User: The target is an Hpt domain protein: MTSTTTTNSSIIDYDELIDRMMGSAAMASRMLKRFVETARVDCDDLESTVRLGDKSTLSSLAHRHKGTARTMAMPRVAEVAAELERRAHSDSTSELLGLVDELRQLHGEVSRIEEIGLSNLPCNQGREE
The starting nanobody, numbered sequentially along its chain, is: EVQLVESGGGLVQPGGSLRLSCAASGSILRDSNNAWYRQAPGKGRELVAGIAPEGAIRYADSVKGRFTISRDNAKNTLYLQMNSLRPEDTAVYYCAFLKVDVEEGILSYYWGQGTLVTVSS

Computed backbone of the complex, before any changes:
């Protein structure tokens, strides 16, 4: 039972991210690079914690990841992290690993955007440096 | 505890100049993203000018060539020199600082109380 949504596919709200960086596209790009560099380790930690069955640590790590994603204007990443936090104590290992896999897929999309560069995306060309 | 205090606002004729100052407590100025914002009555708050921690400067298109942002780290003070003022520059001007803790995902915003600039005949 899934629905396809084609209008809300942007994983980073670029205008919101720039606004949060007080108009600095350069700072937004630096922060995106830092986020990508830590995202793999964060997902590895989440997965390991799920497999260990440590529900309290899982909830805490998911909470932190949700906050970081919101800071970076990544609502889809934040939504999955929020689900992981909410379901940490109730769901099976298999279900929780599914959520971590969703996070990894989203972070793959974020990493591709970082490699392209925020200023090089069609909707962002012509923005100030 | 960071406190930001703006000064230098007032009434000025079109074409005139004002210099706004923002005194910050502590040593936060050097390590943060510093900015001036303004808010005209009935409108949203908009970025006027900013300085990144490494020194990169950005201006809103509407003020380029007329306004100059600067900072004096020894005095822990941010400045906005406003030249060739126009009636549409009338607004409350706020200084703002942003500190980012990337590891914790925390943004800390610090805002001054605002200083009114009125440009009118």
């Amino acid at each position: 039972m899934t629905s396809t949504t084609t209008t809300n596919s942007s994983i980073i709200d670029y205008d919101e991210l720039i606004d949060r960086m007080m108009g600095s596209a350069a700072m937004a790009s630096r922060m995106l690079k830092r986020f990508v560099e830590t995202a793999r380790v964060d997902c590895d930690d989440l997965e390991s914690t799920v497999r260990l069955g440590d529900k309290s640590t899982l909830s805490s790590l998911a909470h932190r990841h949700k906050g970081t994603a919101r800071t970076m204007a990544m609502p889809r990443v934040a939504e999955v992290a929020a689900e992981l936090e909410r379901r940490a104590h109730s769901d099976s290992t298999s279900e929780l690993l599914g959520l971590v896999d969703e996070l990894r897929q989203l972070h793959g999309e974020v990493s591709r955007i970082e490699e392209i560069g925020l200023s090089n995306l069609p909707c962002n060309q012509g923005r100030e440096e | 505890e960071v406190q930001l205090v703006e000064s230098g606002g007032g009434l000025v004729q079109p074409g005139g100049s004002l210099r706004l100052s923002c005194a910050a407590s502590g040593s936060i100025l050097r390590d943060s993203n510093n900015a001036w914002y303004r808010q005209a009555p009935g409108k949203g708050r908009e970025l006027v000018a900013g300085i990144a921690p490494e020194g990169a400067i950005r201006y809103a298109d509407s003020v380029k060539g007329r306004f100059t942002i600067s900072r004096d780290n020894a005095k822990n003070t941010l400045y906005l020199q406003m030249n060739s003022l126009r009636p549409e520059d009338t607004a409350v001007y706020y200084c703002a600082f942003l500190k980012v803790d990337v590891e914790e995902g925390i943004l800390s915003y610090y805002w001054g109380q605002g200083t009114l600039v009125t440009v009118s005949s």

Advisor: All structures and binding outcomes here are computational estimates, and none has been measured.

User: Does the nanobody's Y59->L + V100->L variant bind more tightly than the starting design?

Advisor: No, it is predicted to bind less tightly, so the start remains the current lead. Binder Y59 has no stable contact, while V100 in CDR3 rests against target M31. Leucine may fit that spot poorly, but the variant cannot be placed reliably, so the cause is uncertain.

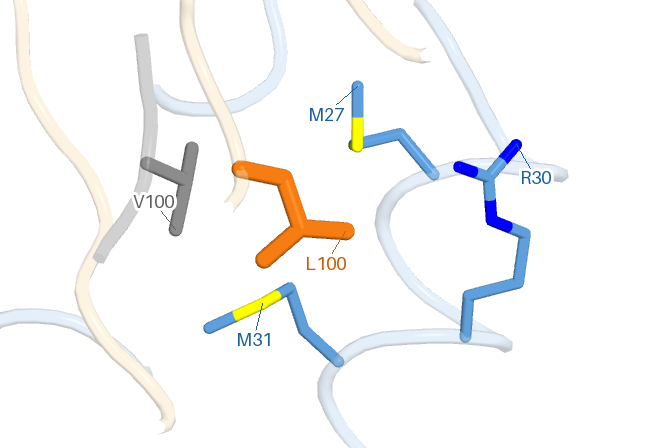
V100->L is shown with the old side chain gray, the new one orange, and target M27, R30 and M31 blue. Only one of the repeated predictions is pictured each time, with dashes for its possible hydrogen bonds; the text goes by what most predictions agree on, which may be fewer bonds.

User: I'm worried N33->L + R58->N might wreck binding. Should I be?

Advisor: No, predicted binding improves greatly, and this becomes the current lead. In CDR1, position 33 trades a hydrogen bond to the target's M21 backbone for packing against M22, and still touches M27. Leucine plausibly suits these greasy methionines. In CDR2, position 58 loses its salt bridge to target E128 but now hydrogen-bonds to the backbone of M22 as well as G23. The whole binder also shifts, so neither change can take sole credit.

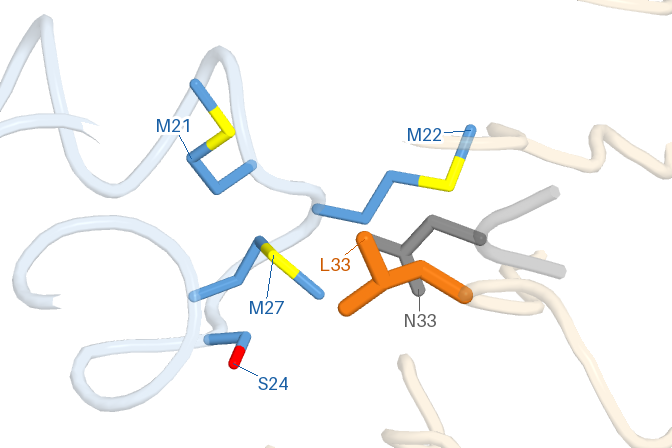
N33->L is shown with target M21, M22, S24 and M27.

User: Does the nanobody bind better with L33->V + E54->F + V102->E?

Advisor: No, it is predicted to bind far worse. In the current lead, L33 touches target M22 and M27, E54 grazes target A26, and V102 lies against target R30, M31 and R34. No reliable pose emerges, though shortening position 33 or putting a charge beside target M31 could spoil the packing.

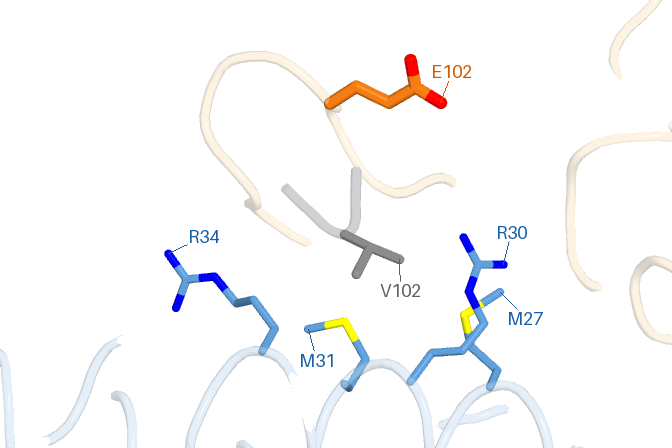
V102->E is overlaid on the earlier pose, with target M27, R30, M31 and R34.

User: Does V102->I + Y109->S bind more tightly than the current lead?

Advisor: No, far less tightly, by prediction. Binder Y109 hydrogen-bonds to the target's R20 backbone and leans on M22, and serine is probably too short to do either. Without a dependable pose, its effect cannot be separated from the extra bulk at 102.

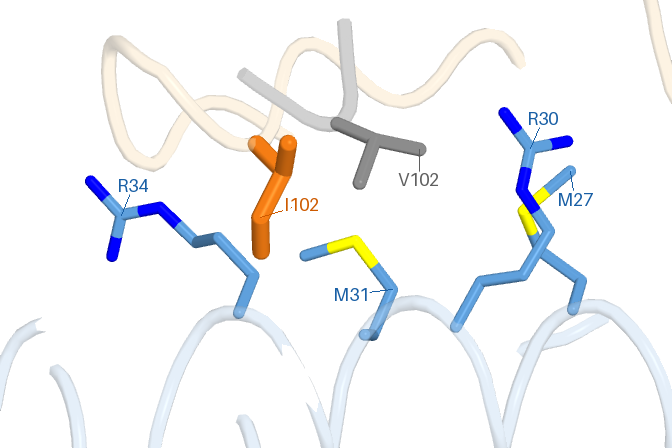
V102->I is overlaid on the earlier pose, with target M27, R30, M31 and R34.

User: Should I worry about E54->L + Y109->R?

Advisor: Yes, binding is predicted to worsen sharply. Binder E54 only brushes the target, so losing the tyrosine's contacts with target R20 and M22 is the likelier cause. Arginine might also repel R20, although the variant's placement is uncertain.

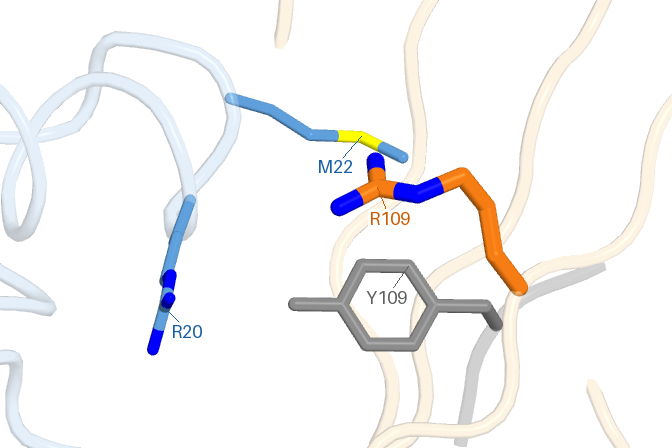
Y109->R is shown with target R20 and M22.

User: Is binding better with E104->R + G105->F + L107->F?

Advisor: Yes, predicted binding is far better, and all three changes enter the current lead. Binder G105 hardly reaches target M31 and R34, whereas F105 nestles among the helical residues M31, R34, F35, T68 and M72. Filling this largely nonpolar site probably helps, though the change is not isolated. Position 107 keeps its contacts with target M21, M31 and T71. Position 104 loses its backbone hydrogen bond to target R34, while binder E103 gains a salt bridge to that arginine.

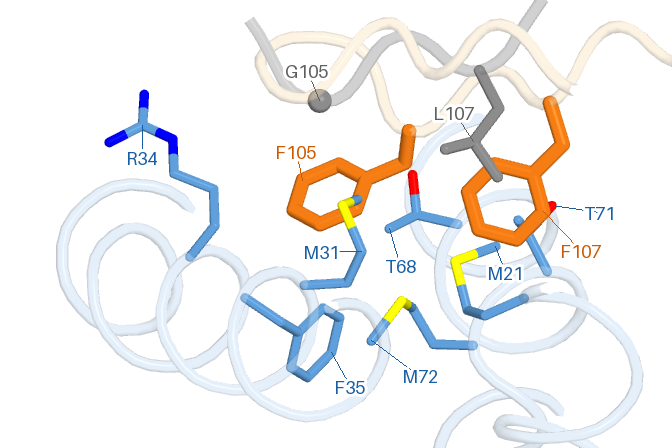
G105->F + L107->F is shown with target M21, M31, R34, F35, T68, T71 and M72.

User: Does A52->T + F97->W tighten binding?

Advisor: No, it is expected to bind about as tightly, so the current lead stays. Before and after, position 52 only skims target S24 and position 97 only skims target M22, so the larger side chains seem to add little.

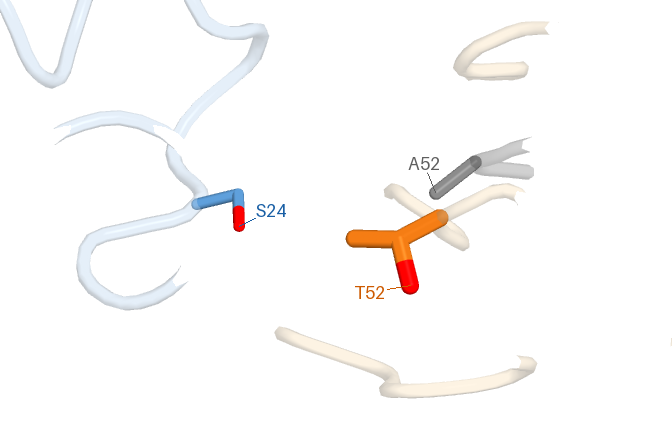
A52->T is shown with target S24.

User: Could A35->D + E103->D wreck binding?

Advisor: Yes, a large loss is predicted, with no trustworthy pose. Binder A35 sits against target M22, where aspartate would probably bury a charge. At 103, aspartate keeps the negative charge but may be too short for the salt bridge to target R34.

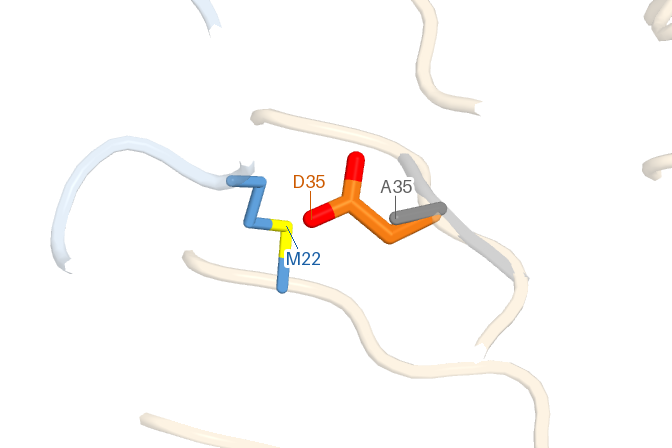
A35->D is overlaid on the earlier pose, with target M22.

User: Does the nanobody bind better with I57->T + F105->L?

Advisor: No, it is predicted to bind worse. Neither residue at 57 holds a contact. Binder L105 keeps most of the ring's partners but no longer reaches target M72. Leucine may underfill the site, despite contacts gained elsewhere.

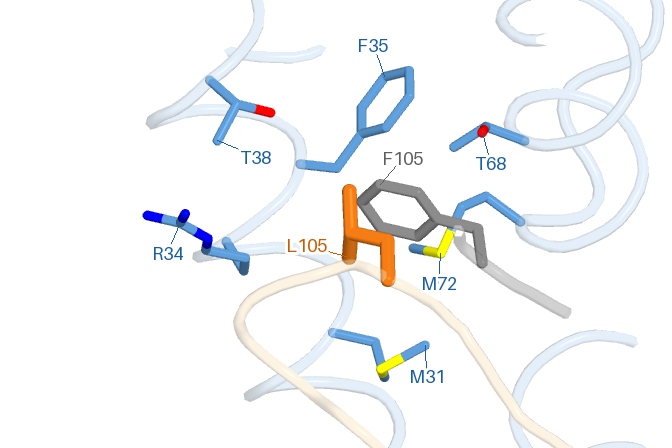
F105->L is shown with target M31, R34, F35, T38, T68 and M72.

User: Does the F105->D + Y109->E variant bind more tightly?

Advisor: No, the prediction is far weaker binding. Acids replace both the ring lying among target M31, F35 and M72 and the tyrosine bonded to the target's R20 backbone. The variant has no reliable pose, but stripping water from a charge to place it in a nonpolar site is generally costly.

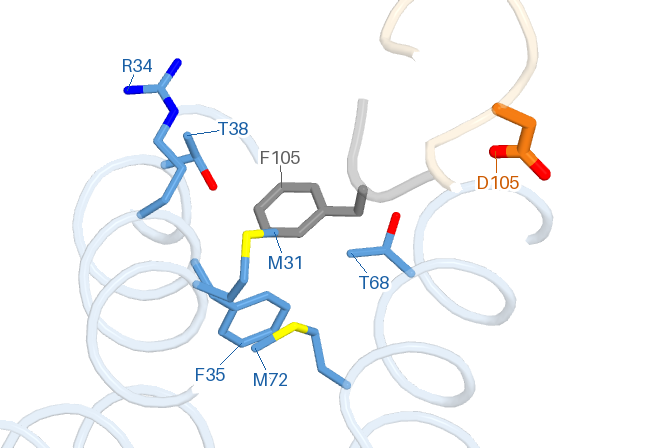
F105->D is overlaid on the earlier pose, with target M31, R34, F35, T68 and M72.

User: I'm worried about N58->Y + F105->L. Should I be?

Advisor: Yes, binding is predicted to weaken. Binder Y58 touches target G23 as asparagine does, while L105 again loses target M72. Seeing the same loss alongside a different change points toward the leucine.

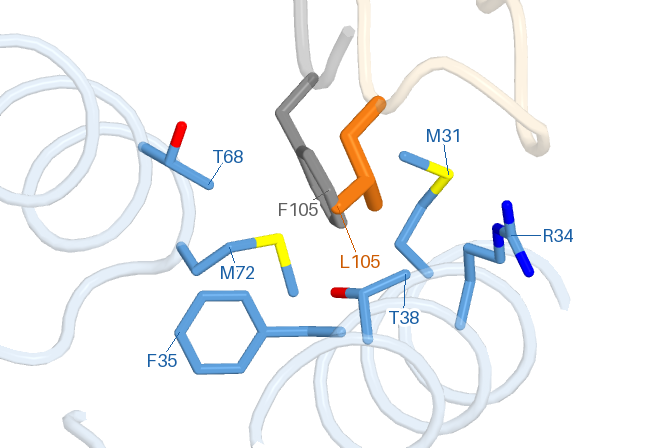
F105->L is shown with target M31, R34, F35, T38, T68 and M72.

User: Is binding better with E54->A + N58->L + Y109->F?

Advisor: No, it is computed to be worse. Position 54 loses a faint touch on target A26. Binder L58 still meets target G23, but its side chain cannot hydrogen-bond. Binder F109 lies against target R20 and M22 without the hydroxyl that bonds to R20's backbone, and framework L47 loses target M22. Nonpolar packing may be a poor substitute for hydrogen bonding here.

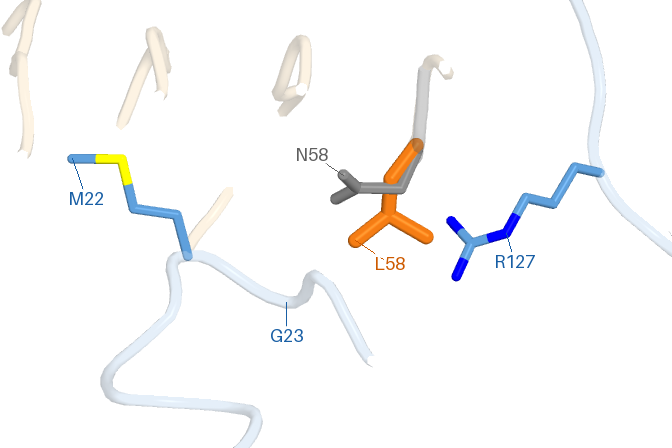
N58->L is shown with target M22, G23 and R127, with the old binder overlaid on the new pose.

User: Does F105->D + F107->W bind more tightly than the current lead?

Advisor: No, far less tightly in the prediction. Binder D105 gives up the ring's packing and merely grazes target T68. Binder W107 keeps target M21, M31 and T71 and adds M72, but that apparently cannot make up for the vacated site.

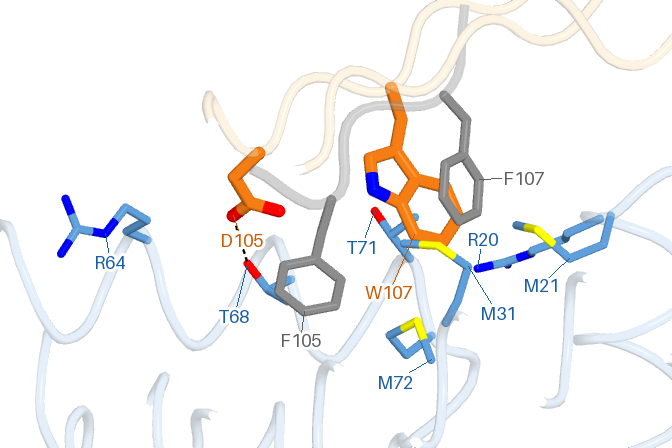
F105->D + F107->W is shown with target M21, M31, T68, T71 and M72.

User: Is E103->Y + Y109->D a risk to binding?

Advisor: Yes, binding is expected to worsen. Binder Y103 rests on target R34 but cannot form the salt bridge, and D109 loses the hydrogen bond to target R20 with no lasting contact in its place. Either loss could be responsible.

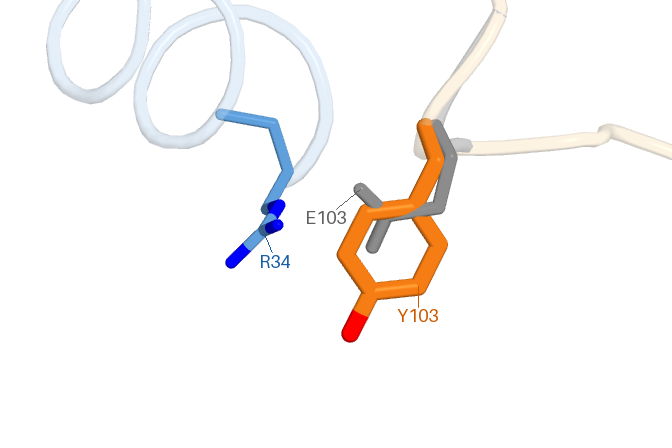
E103->Y is shown with target R34.

User: Does the nanobody bind better with N58->H + V102->I + F105->L?

Advisor: No, predicted binding is worse. Binder H58 stays against target G23, and I102 adds target M27 to its contacts with M31 and R34. Once more L105 falls short of target M72, which strengthens the case for phenylalanine.

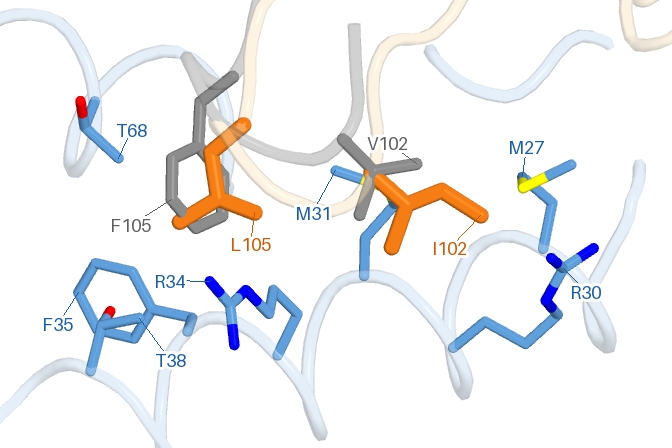
V102->I + F105->L is shown with target M27, M31, R34, F35 and T68.

User: Does the A96->V + F107->L variant bind more tightly?

Advisor: Yes, it is predicted to bind more tightly and becomes the current lead. Binder A96 scarcely reaches target M22, while valine packs against it, although binder L33 loses its own M22 contact. Position 107 returns to leucine, keeping target M21 and T71 but releasing M31. A snugger fit at 96 may explain the gain, though the leucine could also contribute.

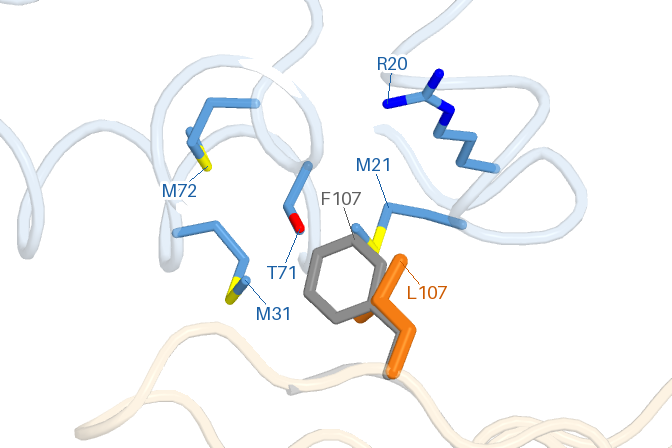
F107->L is shown with target R20, M21, M31, T71 and M72.

User: Should I worry that Y59->E + V102->I might hurt?

Advisor: No, it seems to leave predicted binding alone, and the current lead stays. Position 59 goes from no stable contact to brushing target R127. Binder I102 keeps target M31 and R34 and adds R30. Isoleucine appears tolerated, suggesting that the earlier variants carrying it suffer from their other changes.

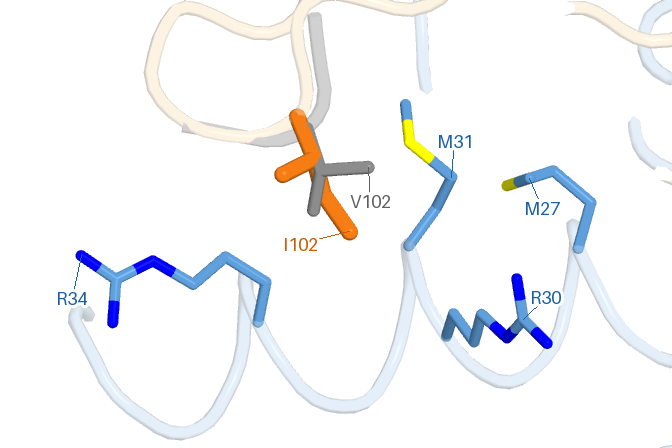
V102->I is shown with target M27, R30, M31 and R34.

User: Is binding better with N34->P + L98->F?

Advisor: No, it is predicted to be far worse. Binder position 34 loses its light touch on target M22, while F98 still meets target M21 and M22. Nearby, binder L33 loses target M27, and binder L47 and N58 lose their packing and hydrogen bond, respectively, with target M22. Proline may distort the backbone, or the ring may crowd its neighbors.

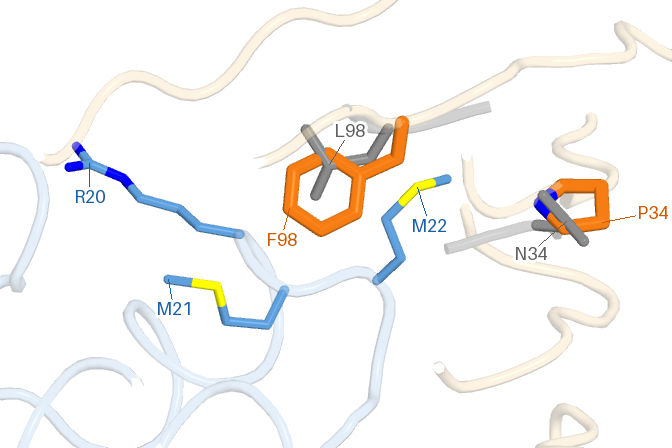
N34->P + L98->F is shown with target R20, M21 and M22.

User: Which design is best overall, and what does this target want?

Advisor: The best carries N33->L + R58->N + A96->V + E104->R + G105->F. It has a confidently modelled interface and is predicted to bind far better than the start.

Its sequence is: EVQLVESGGGLVQPGGSLRLSCAASGSILRDSLNAWYRQAPGKGRELVAGIAPEGAINYADSVKGRFTISRDNAKNTLYLQMNSLRPEDTAVYYCVFLKVDVERFILSYYWGQGTLVTVSS

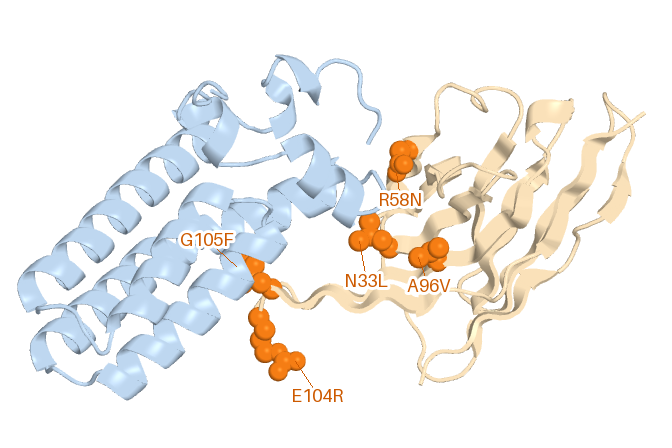
The final complex is shown with the target pale blue, the binder pale orange and the changed side chains as orange spheres.

The predictions favor nonpolar side chains fitted around the target's methionines. Binder A35, Y37, L47, V96 and L98 surround target M22 in its loop. Binder L33, P53, V100 and V102 cover target M27 and M31 between them, and leucine suffices at 107 against target M21 and T71. At 105 they favor phenylalanine, which spans target M31, F35 and M72.

They also favor keeping the polar anchors: binder N58 and Y109 hydrogen-bonded to the target backbone at M22 and R20, and binder E103 paired with target R34.

Because the changes come in groups, individual effects remain inferences. Still, the predictions argue against acids at the packing positions 35, 102 and 105, a smaller side chain at 105, replacing Y109, and combining proline at 34 with a ring at 98.